The binder covered a mixed surface on a DUF1877 family protein. Part of it was formed by β-strands bearing mostly nonpolar side chains, part by a helix carrying a tyrosine, a tryptophan and an aspartate, and the remainder by loops that included both ends of the chain. The binder was a miniprotein of 65 residues. All structures and effects on binding described here came from structure prediction, so they are plausible estimates and not measurements.

The target sequence was: MSYQAMWFLIPAPADVVERHGPRLRTLLDAHAADPGNRALRRRWEREGLAPEELEELAVGLLGEDPDGLYAVWEDCGTAGPCAAVQARNRYPVLGLAHGLGPERTAGLPGWFGDVVVGPEEVRAALPAVEAVFDLDGAERRAAERRALDALRTDDLSGLFDAVLPVWRAAAEAGHGLIGAQFVP

The starting binder sequence was: PNLDKMTPRELAEFFIRVFEEQDANKIIKKLKEAINSDEFDEVLETGKKIYYLLVRFFGVIDVER

Modelled complex:
Amino acid sequence: MSYQAMWFLIPAPADVVERHGPRLRTLLDAHAADPGNRALRRRWEREGLAPEELEELAVGLLGEDPDGLYAVWEDCGTAGPCAAVQARNRYPVLGLAHGLGPERTAGLPGWFGDVVVGPEEVRAALPAVEAVFDLDGAERRAAERRALDALRTDDLSGLFDAVLPVWRAAAEAGHGLIGAQFVP
Amino acid sequence: PNLDKMTPRELAEFFIRVFEEQDANKIIKKLKEAINSDEFDEVLETGKKIYYLLVRFFGVIDVER
């Protein structure tokens, strides 16, 4: 059975983060606090994981309540540049995780693309996010090859270019960000 | 717009055509299972939200165009 998984990263005005953020943060925090998930993430960061194990980490947590995400979408409106990426039979952010590796990926806030950050957090995190994607040509090509292999595709759909413009625009505009993966 | 003029069943059939092209198989299954149930209006509203998401972010073209 095939499916299309989607990842969105959307700028959120401060009041939208205030309205929706607490509920979404509770889901993320509960998932990250689970002892099994913590142990699995630490092992990935220390020594790597088999592909099937990494898929257990990147489960599209916020996408388990799609009506909640749609309400967030409606409230965000057209606040600024967004990222939207899709992959077949895999969550797109697995491509970033495999391509960048655990050390660089640790610089991305949230949980494998599921993220809620307010405007102050965006500005504070931006230098770290910029460092995540500060790859020279050879590093970039190697990361993309690993991502193509992990997603079993020949087209990344701009995955490695989609993130920074959204973060930079949100920081400049004084917005937060809400990111989520889901399968429609 | 045209969506406001469709019956619920017409709207469900329209969404299924769009969603099949996008491999949105979970909502397709939900729509097909709900069509004769008390939950149909609720599932149809979810389908509408997914449709507008696809239009906004992935360039899904309104099929009437």
């Amino acid at each position: 059975m095939s499916y299309q998984a989607m990842w969105f990263l959307i700028p959120a005005p401060a009041d939208v983060v205030e309205r929706h953020g607490p509920r979404l943060r509770t889901l993320l925090d509960a998932h990250a606090a689970d002892p099994g998930n913590r142990a699995l993430r630490r092992r990935w960061e220390r020594e790597g994981l088999a592909p099937e194990e990494l898929e257990e980490l990147a489960v599209g947590l916020l996408g388990e309540d799609p009506d909640g995400l749609y309400a967030v979408w409606e409230d965000c409106g057209t606040a600024g540049p967004c990222a939207a990426v899709q992959a077949r039979n895999r969550y797109p952010v697995l491509g970033l995780a495999h391509g960048l590796g655990p050390e660089r990926t640790a610089g991305l806030p949230g949980w494998f693309g599921d993220v809620v950050v307010g405007p102050e957090e965006v500005r504070a995190a931006l230098p770290a996010v910029e460092a995540v994607f500060d790859l020279d040509g050879a590093e970039r090509r190697a990361a993309e090859r690993r991502a193509l292999d992990a997603l079993r595709t020949d087209d990344l759909s701009g995955l490695f270019d989609a993130v920074l413009p959204v973060w930079r625009a949100a920081a400049e505009a004084g917005h937060g960000l809400i990111g989520a993966q889901f399968v429609p | 717009p045209n969506l406001d003029k469709m019956t619920p069943r017409e709207l469900a059939e329209f969404f299924i055509r769009v969603f099949e092209e996008q491999d949105a198989n979970k909502i397709i299954k939900k729509l097909k299972e709900a069509i004769n149930s008390d939950e149909f209006d609720e599932v149809l509203e979810t389908g509408k939200k997914i449709y507008y998401l696809l239009v906004r972010f992935f360039g899904v073209i309104d099929v009437e165009r």

In the starting model, the binder's third helix laid Ile50, Leu53, Leu54, Phe57 and Phe58 against a patch that included the target's Met6, Phe8, Tyr70, Trp73 and Ala84. A separate stretch of the binder, running from the loop at Asp23 into the second helix, met the target's two termini, largely through backbone hydrogen bonds. Each mutant was made from the best design available at the time, here called the working design, and was compared with it.

The first mutant had serine in place of Ile50, a third-helix residue that rested against the target's Tyr70 and Pro184. It ranked worse, and the starting design was retained. The serine formed a hydrogen bond to Tyr70 but did not reach Pro184, and the binder's Phe57 lost its contact with the target's Trp73. A small polar group was probably a poor substitute for the nonpolar bulk of isoleucine.

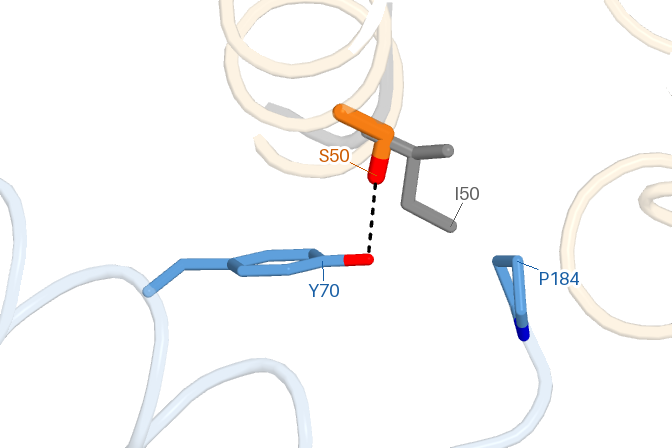
Serine (orange) in place of Ile50 (gray), with the target's Tyr70 and Pro184 in blue. The close-ups each come from a single predicted structure, whose polar contacts are dashed; some don't hold up in repeat predictions, and the text doesn't count them.

One turn along the same helix, methionine was put in place of Leu53, which had lain against the target's Phe8, Tyr70 and Trp73. Predicted affinity was higher, and this mutant became the working design. The methionine kept Tyr70 and Trp73 and reached the target's Phe182 instead of Phe8, while the binder's Ile50 gained a contact with Pro66. Methionine is unbranched and flexible, with a polarizable sulfur that interacts well with aromatic rings, so it may have fitted this aromatic cluster more comfortably than leucine.

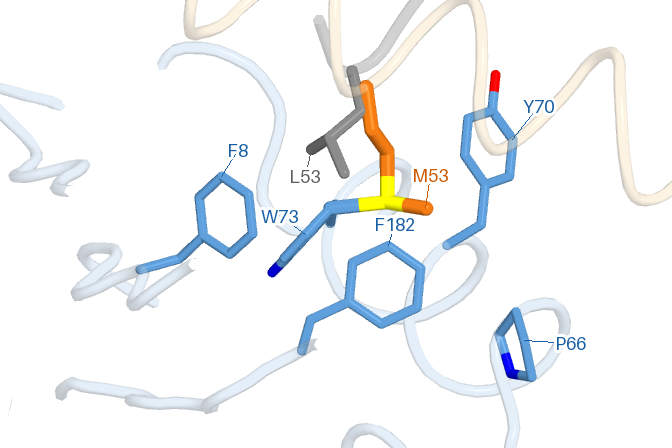
Methionine in place of Leu53, shown with the target's Phe8, Pro66, Tyr70, Trp73 and Phe182.

The next mutant carried arginine in place of Thr46, which sat earlier in the third helix, touching the target's Pro66 and Asp67 and hydrogen bonding to the latter. It ranked worse and was set aside. The arginine formed a salt bridge with Asp67 and leaned on Tyr70, but the binder's Lys49 lost its own salt bridge to that aspartate. Positions 46 and 50 both lost touch with Pro66, and the binder's Glu42 came close to the like charge of Asp67. The new ion pair thus appeared merely to displace an existing one, at the expense of the local fit.

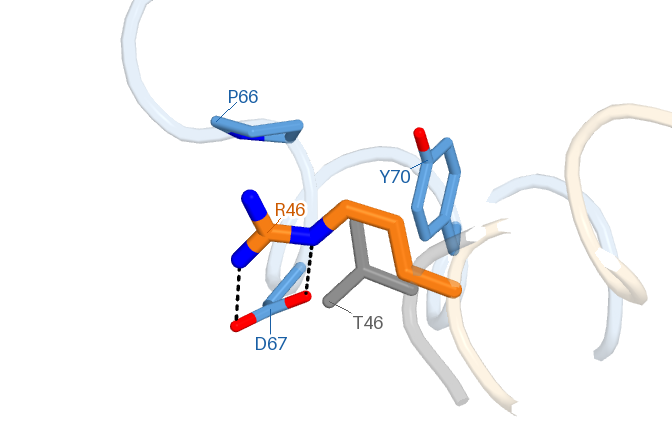
Arginine in place of Thr46, beside the target's Pro66, Asp67 and Tyr70.

In the loop before the second helix, glutamine was tried in place of Ala24, whose only partner was the target's C-terminal Pro184. Predicted affinity fell, so the alanine stayed. The glutamine kept Pro184, touched Gln4 and hydrogen bonded to Gln86, but its neighbors in the binder suffered. Asn25 lost its backbone hydrogen bond with Pro184, Asp23 came away from Tyr3, and Lys26 came away from Val183. Making room for the longer side chain seemed to disturb a segment that relied on close approach of the backbones.

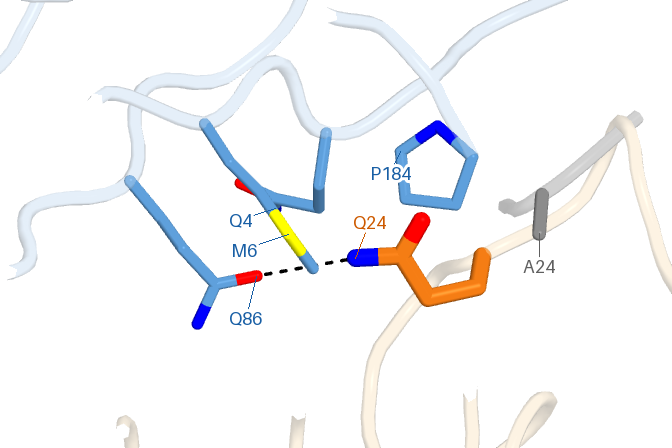
Glutamine in place of Ala24, with the target's Gln4, Met6, Gln86 and Pro184.

Lysine was then introduced in place of Leu54, a third-helix residue in contact with the target's Met6. The ranking was essentially unchanged, and the leucine was kept. The lysine still lay against Met6 and added a hydrogen bond to Gln4. Its hydrocarbon stem could presumably stand in for leucine while its charged tip found a polar partner, with no net gain.

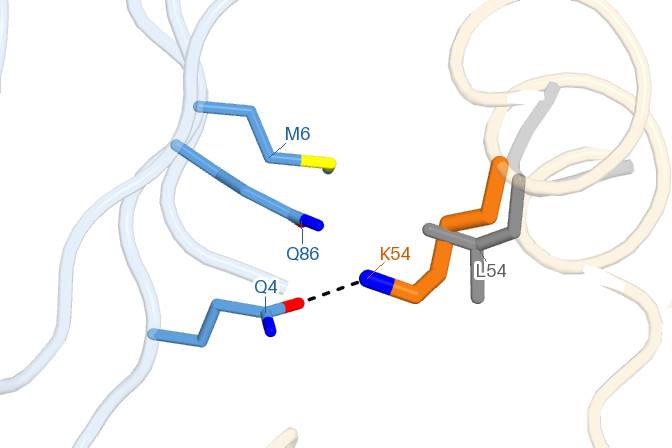
Lysine in place of Leu54, near the target's Gln4, Met6 and Gln86.

Another mutant had arginine in place of Lys49, which lay along the target's Asp67 and Tyr70 and formed a salt bridge with the aspartate. Predicted affinity was about the same, and the working design stood. Arginine preserved both the salt bridge and the contact with Tyr70, suggesting that either long, positively charged side chain could serve here.

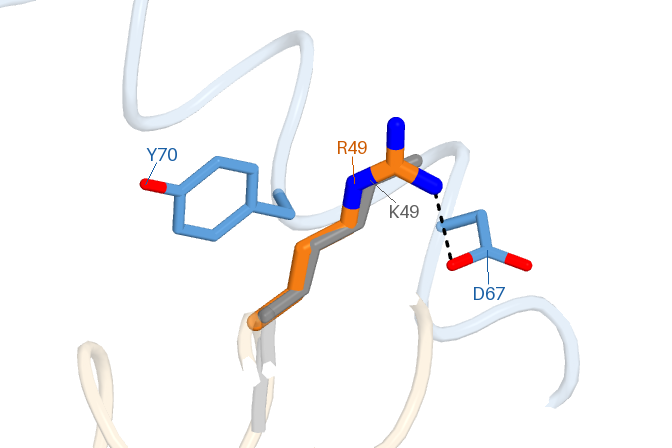
Arginine in place of Lys49, with the target's Asp67 and Tyr70.

The loop was altered again with threonine in place of Ala24, the residue resting on the target's Pro184. This mutant ranked far worse and was dropped. The prediction could not place it on the target with confidence, so no new contacts could be interpreted. Threonine branches close to the backbone and may have crowded the loop, which would agree with the glutamine result in pointing to limited room.

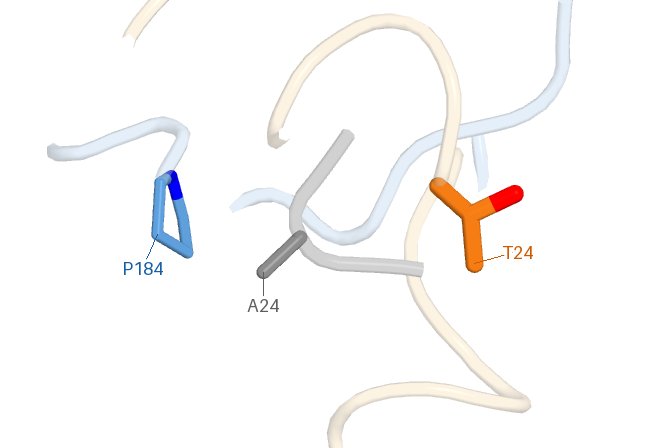
Threonine in place of Ala24, with the mutant superimposed on the working design's pose and the target's Pro184 shown.

Toward the far end of the third helix, phenylalanine was put in place of Arg56, which had hydrogen bonded to the backbone of the target's Gly77. The mutant ranked better and became the working design, now carrying both Met53 and Phe56. The hydrogen bond was gone, but the new ring lay against the target's Trp73, and the binder's Met53 gained a contact with Leu69. Covering more of the tryptophan with nonpolar surface was probably worth more than a hydrogen bond from a flexible side chain that water could satisfy just as well.

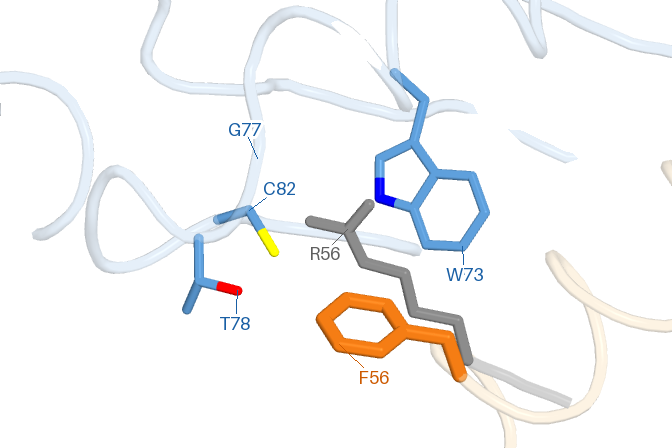
Phenylalanine in place of Arg56, with the target's Trp73, Gly77, Thr78 and Cys82.

Glutamine in place of Ala24 was tested on this new background, where the alanine still touched the target's Pro184. Predicted affinity was much lower, and the replacement was not adopted. This time the model found no reliable binding arrangement. There were therefore no contacts to explain why the penalty was larger than before, although its direction again suggested that the loop needed a small residue.

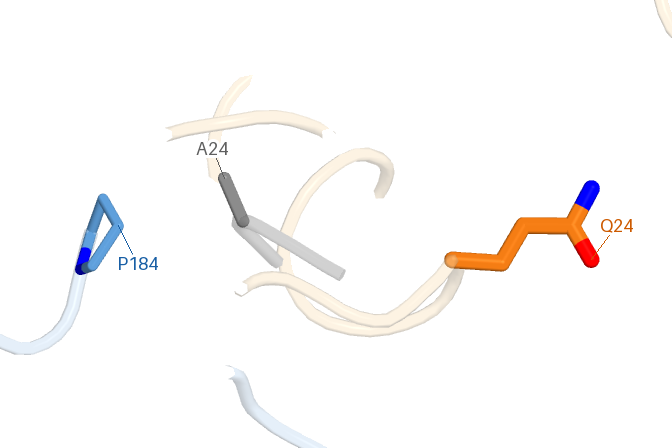
Glutamine in place of Ala24, with the mutant overlaid on the working design's pose next to the target's Pro184.

Arginine in place of Thr46 was also repeated, the threonine still touching the target's Pro66 and hydrogen bonding to Asp67. The mutant ranked far worse, and threonine was retained. Arginine again formed a salt bridge with Asp67, and again positions 46 and 50 lost Pro66. The binder's Lys49 no longer lay against Asp67, and Asp23 left Tyr3. Contacts gained elsewhere, including one between Met53 and the target's Phe8, did not compensate. On both backgrounds, the short threonine appeared to seat this part of the helix better than a long charged residue.

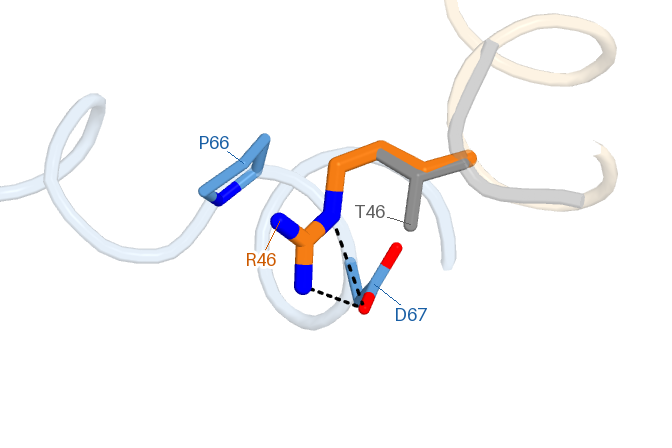
Arginine in place of Thr46 in the design carrying Phe56, with the target's Pro66 and Asp67.

Alanine was next put in place of Ile50, which in the working design contacted the target's Pro66 and Phe182. Predicted affinity dropped sharply, so the isoleucine remained. The alanine touched only Tyr70, and the surrounding interface rearranged. The binder's Thr46 lost Pro66 and its hydrogen bond to Asp67, Lys30 paired with that aspartate, and Asp23 lost its backbone hydrogen bond with the target's Gln4. Together with the serine mutant, this suggested that the main issue was size, with isoleucine filling a space that helped keep the binder in position.

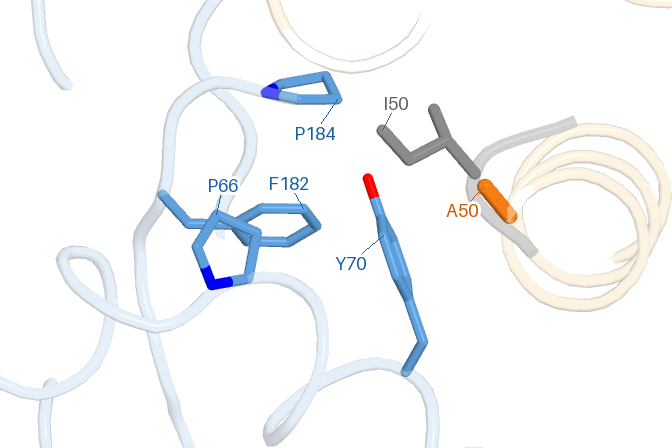
Alanine in place of Ile50, with the target's Pro66, Tyr70, Phe182 and Pro184.

The following mutant had glutamine in place of Tyr52, a third-helix residue that leaned on the target's Tyr70. It ranked level with the working design and was not carried forward. Glutamine maintained the contact and added a hydrogen bond to Tyr70, so an aromatic ring did not appear to be essential at this position.

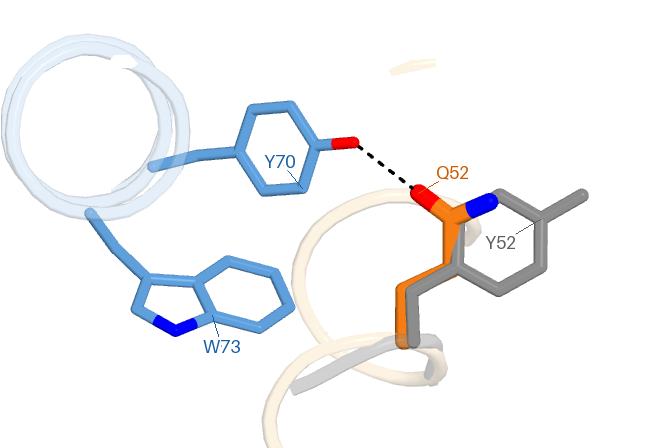
Glutamine in place of Tyr52, with the target's Tyr70 and Trp73.

At the binder's C-terminus, glutamine was tried in place of Arg65, which had no persistent contact with the target. Predicted affinity hardly moved, and the arginine was kept. The glutamine found no lasting partner either, and this positive charge seemed to lie too far from the interface to matter.

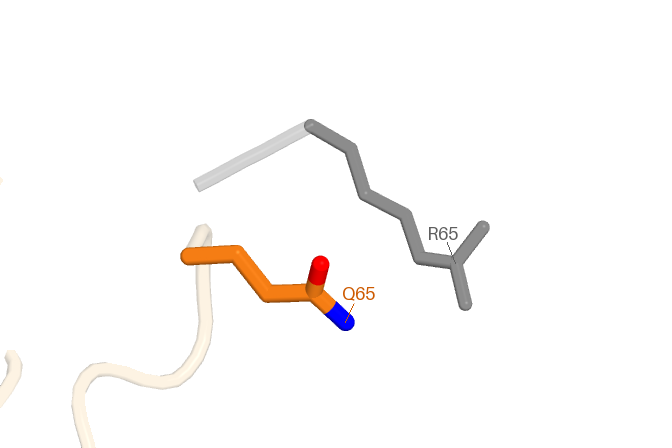
Glutamine in place of Arg65, with the working design superimposed on the mutant's pose and no target residue near enough to draw.

Valine was then put in place of Phe56, the ring lying on the target's Trp73. This mutant ranked worse, and phenylalanine was retained. Valine still touched Trp73, so the identity of the partner did not explain the difference. It probably covered less of the indole ring, and its β-branched side chain is also less suited to a helix. Nonpolar character alone did not appear to be enough here.

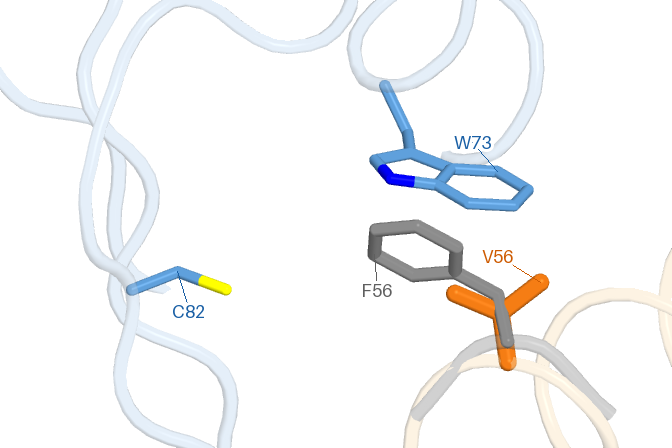
Valine in place of Phe56, with the target's Trp73 and Cys82.

In the second helix, leucine was introduced in place of Lys30, which did not consistently touch the target. The ranking stayed about the same, leaving the working design as it was. Leucine likewise made no stable contact, so the added nonpolar surface presumably had nothing on the target to cover.

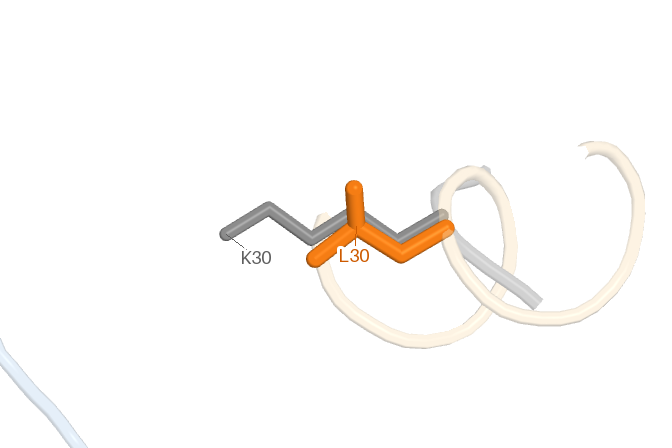
Leucine in place of Lys30, with no target residue close enough to be shown.

A further mutant had tyrosine in place of Phe57, which sat in the third helix among the target's Phe8, Ile10, Trp73, Cys82 and Ala84. Predicted affinity was far lower, and the replacement was rejected. The tyrosine kept most of these neighbors and formed a hydrogen bond to Trp73, but it lost Ile10, and the binder's Thr46 lost Pro66. The pocket probably had little room for an added hydroxyl, and a hydrogen bond may not have repaid the cost of burying a polar group in such nonpolar surroundings.

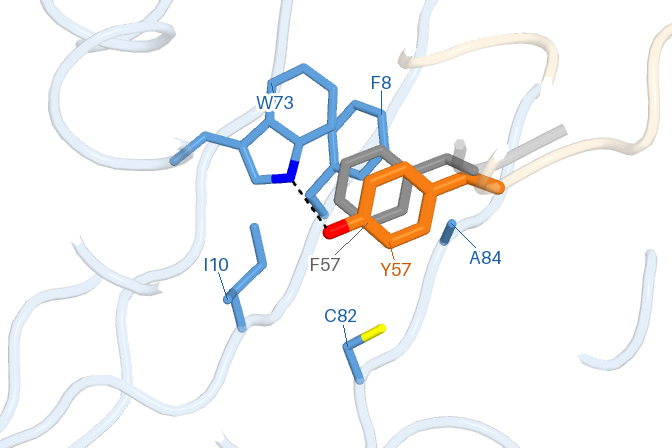
Tyrosine in place of Phe57, among the target's Phe8, Ile10, Trp73, Cys82 and Ala84.

Proline was tried in place of Glu64, a residue in the binder's tail with no regular partner on the target. The mutant ranked much the same and was not taken up. Proline also stayed clear of the target, and restricting the backbone this far from the interface appeared to be of little consequence.

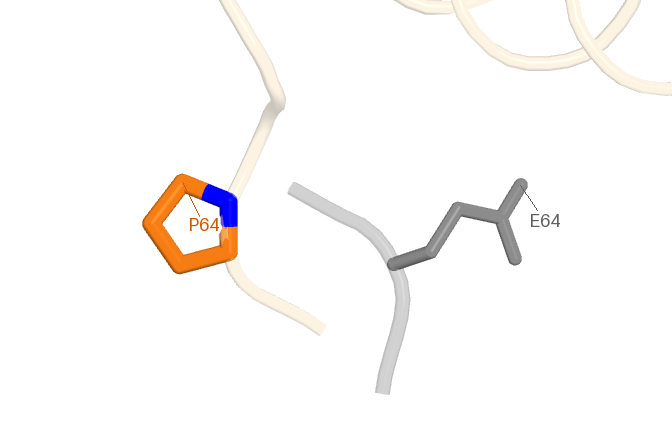
Proline in place of Glu64, with the working design overlaid on the mutant's pose and no target residue within drawing range.

The best design overall therefore had methionine in place of Leu53 and phenylalanine in place of Arg56. It ranked far better than the starting design, and its interface was predicted with confidence.

Its sequence was: PNLDKMTPRELAEFFIRVFEEQDANKIIKKLKEAINSDEFDEVLETGKKIYYMLVFFFGVIDVER

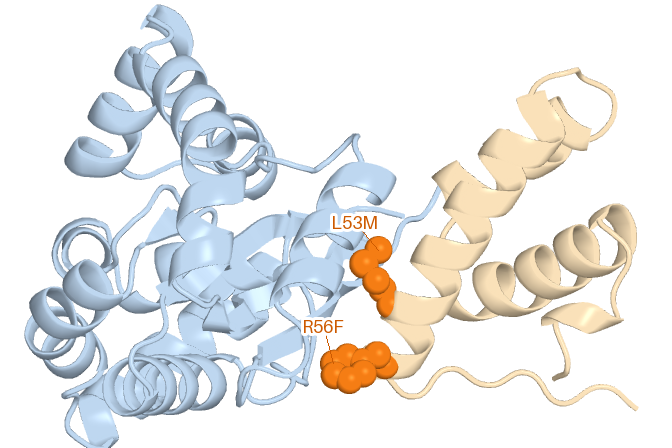
The final complex, with the target in pale blue, the binder in pale orange, and the replaced side chains Met53 and Phe56 as orange spheres.

Taken together, the predictions favored a binder that covered the target's aromatic patch with well-fitting nonpolar side chains from its third helix. They favored flexible methionine at position 53, against Leu69, Tyr70 and Trp73, a broad aromatic ring at 56 over Trp73, and phenylalanine without a hydroxyl at 57, in the pocket lined by Phe8 and Ile10. Position 50 called for the bulk of isoleucine against Pro66 and Phe182. The binder's Phe58 lay across the target's strands at Met6, Phe8 and Ala84 to Gln86, although its contribution was never tested.

Around this core, the models preferred short threonine at position 46 to hydrogen bond with the target's Asp67, and accepted lysine or arginine at 49 to pair with its charge. They also preferred a small alanine at 24, where the binder's Asp23 to Lys26 held the target's termini through backbone hydrogen bonds. Positions 52 and 54 tolerated the polar residues tried, and replacements at 30, 64 and 65 made no evident difference. The changes to avoid were enlarging position 24, placing arginine at 46, shrinking 50 or 56, and adding a polar group at 57. No replacement that gave its side chain a new hydrogen bond or salt bridge raised the predicted affinity, whereas both that did raise it involved nonpolar packing around the target's Trp73.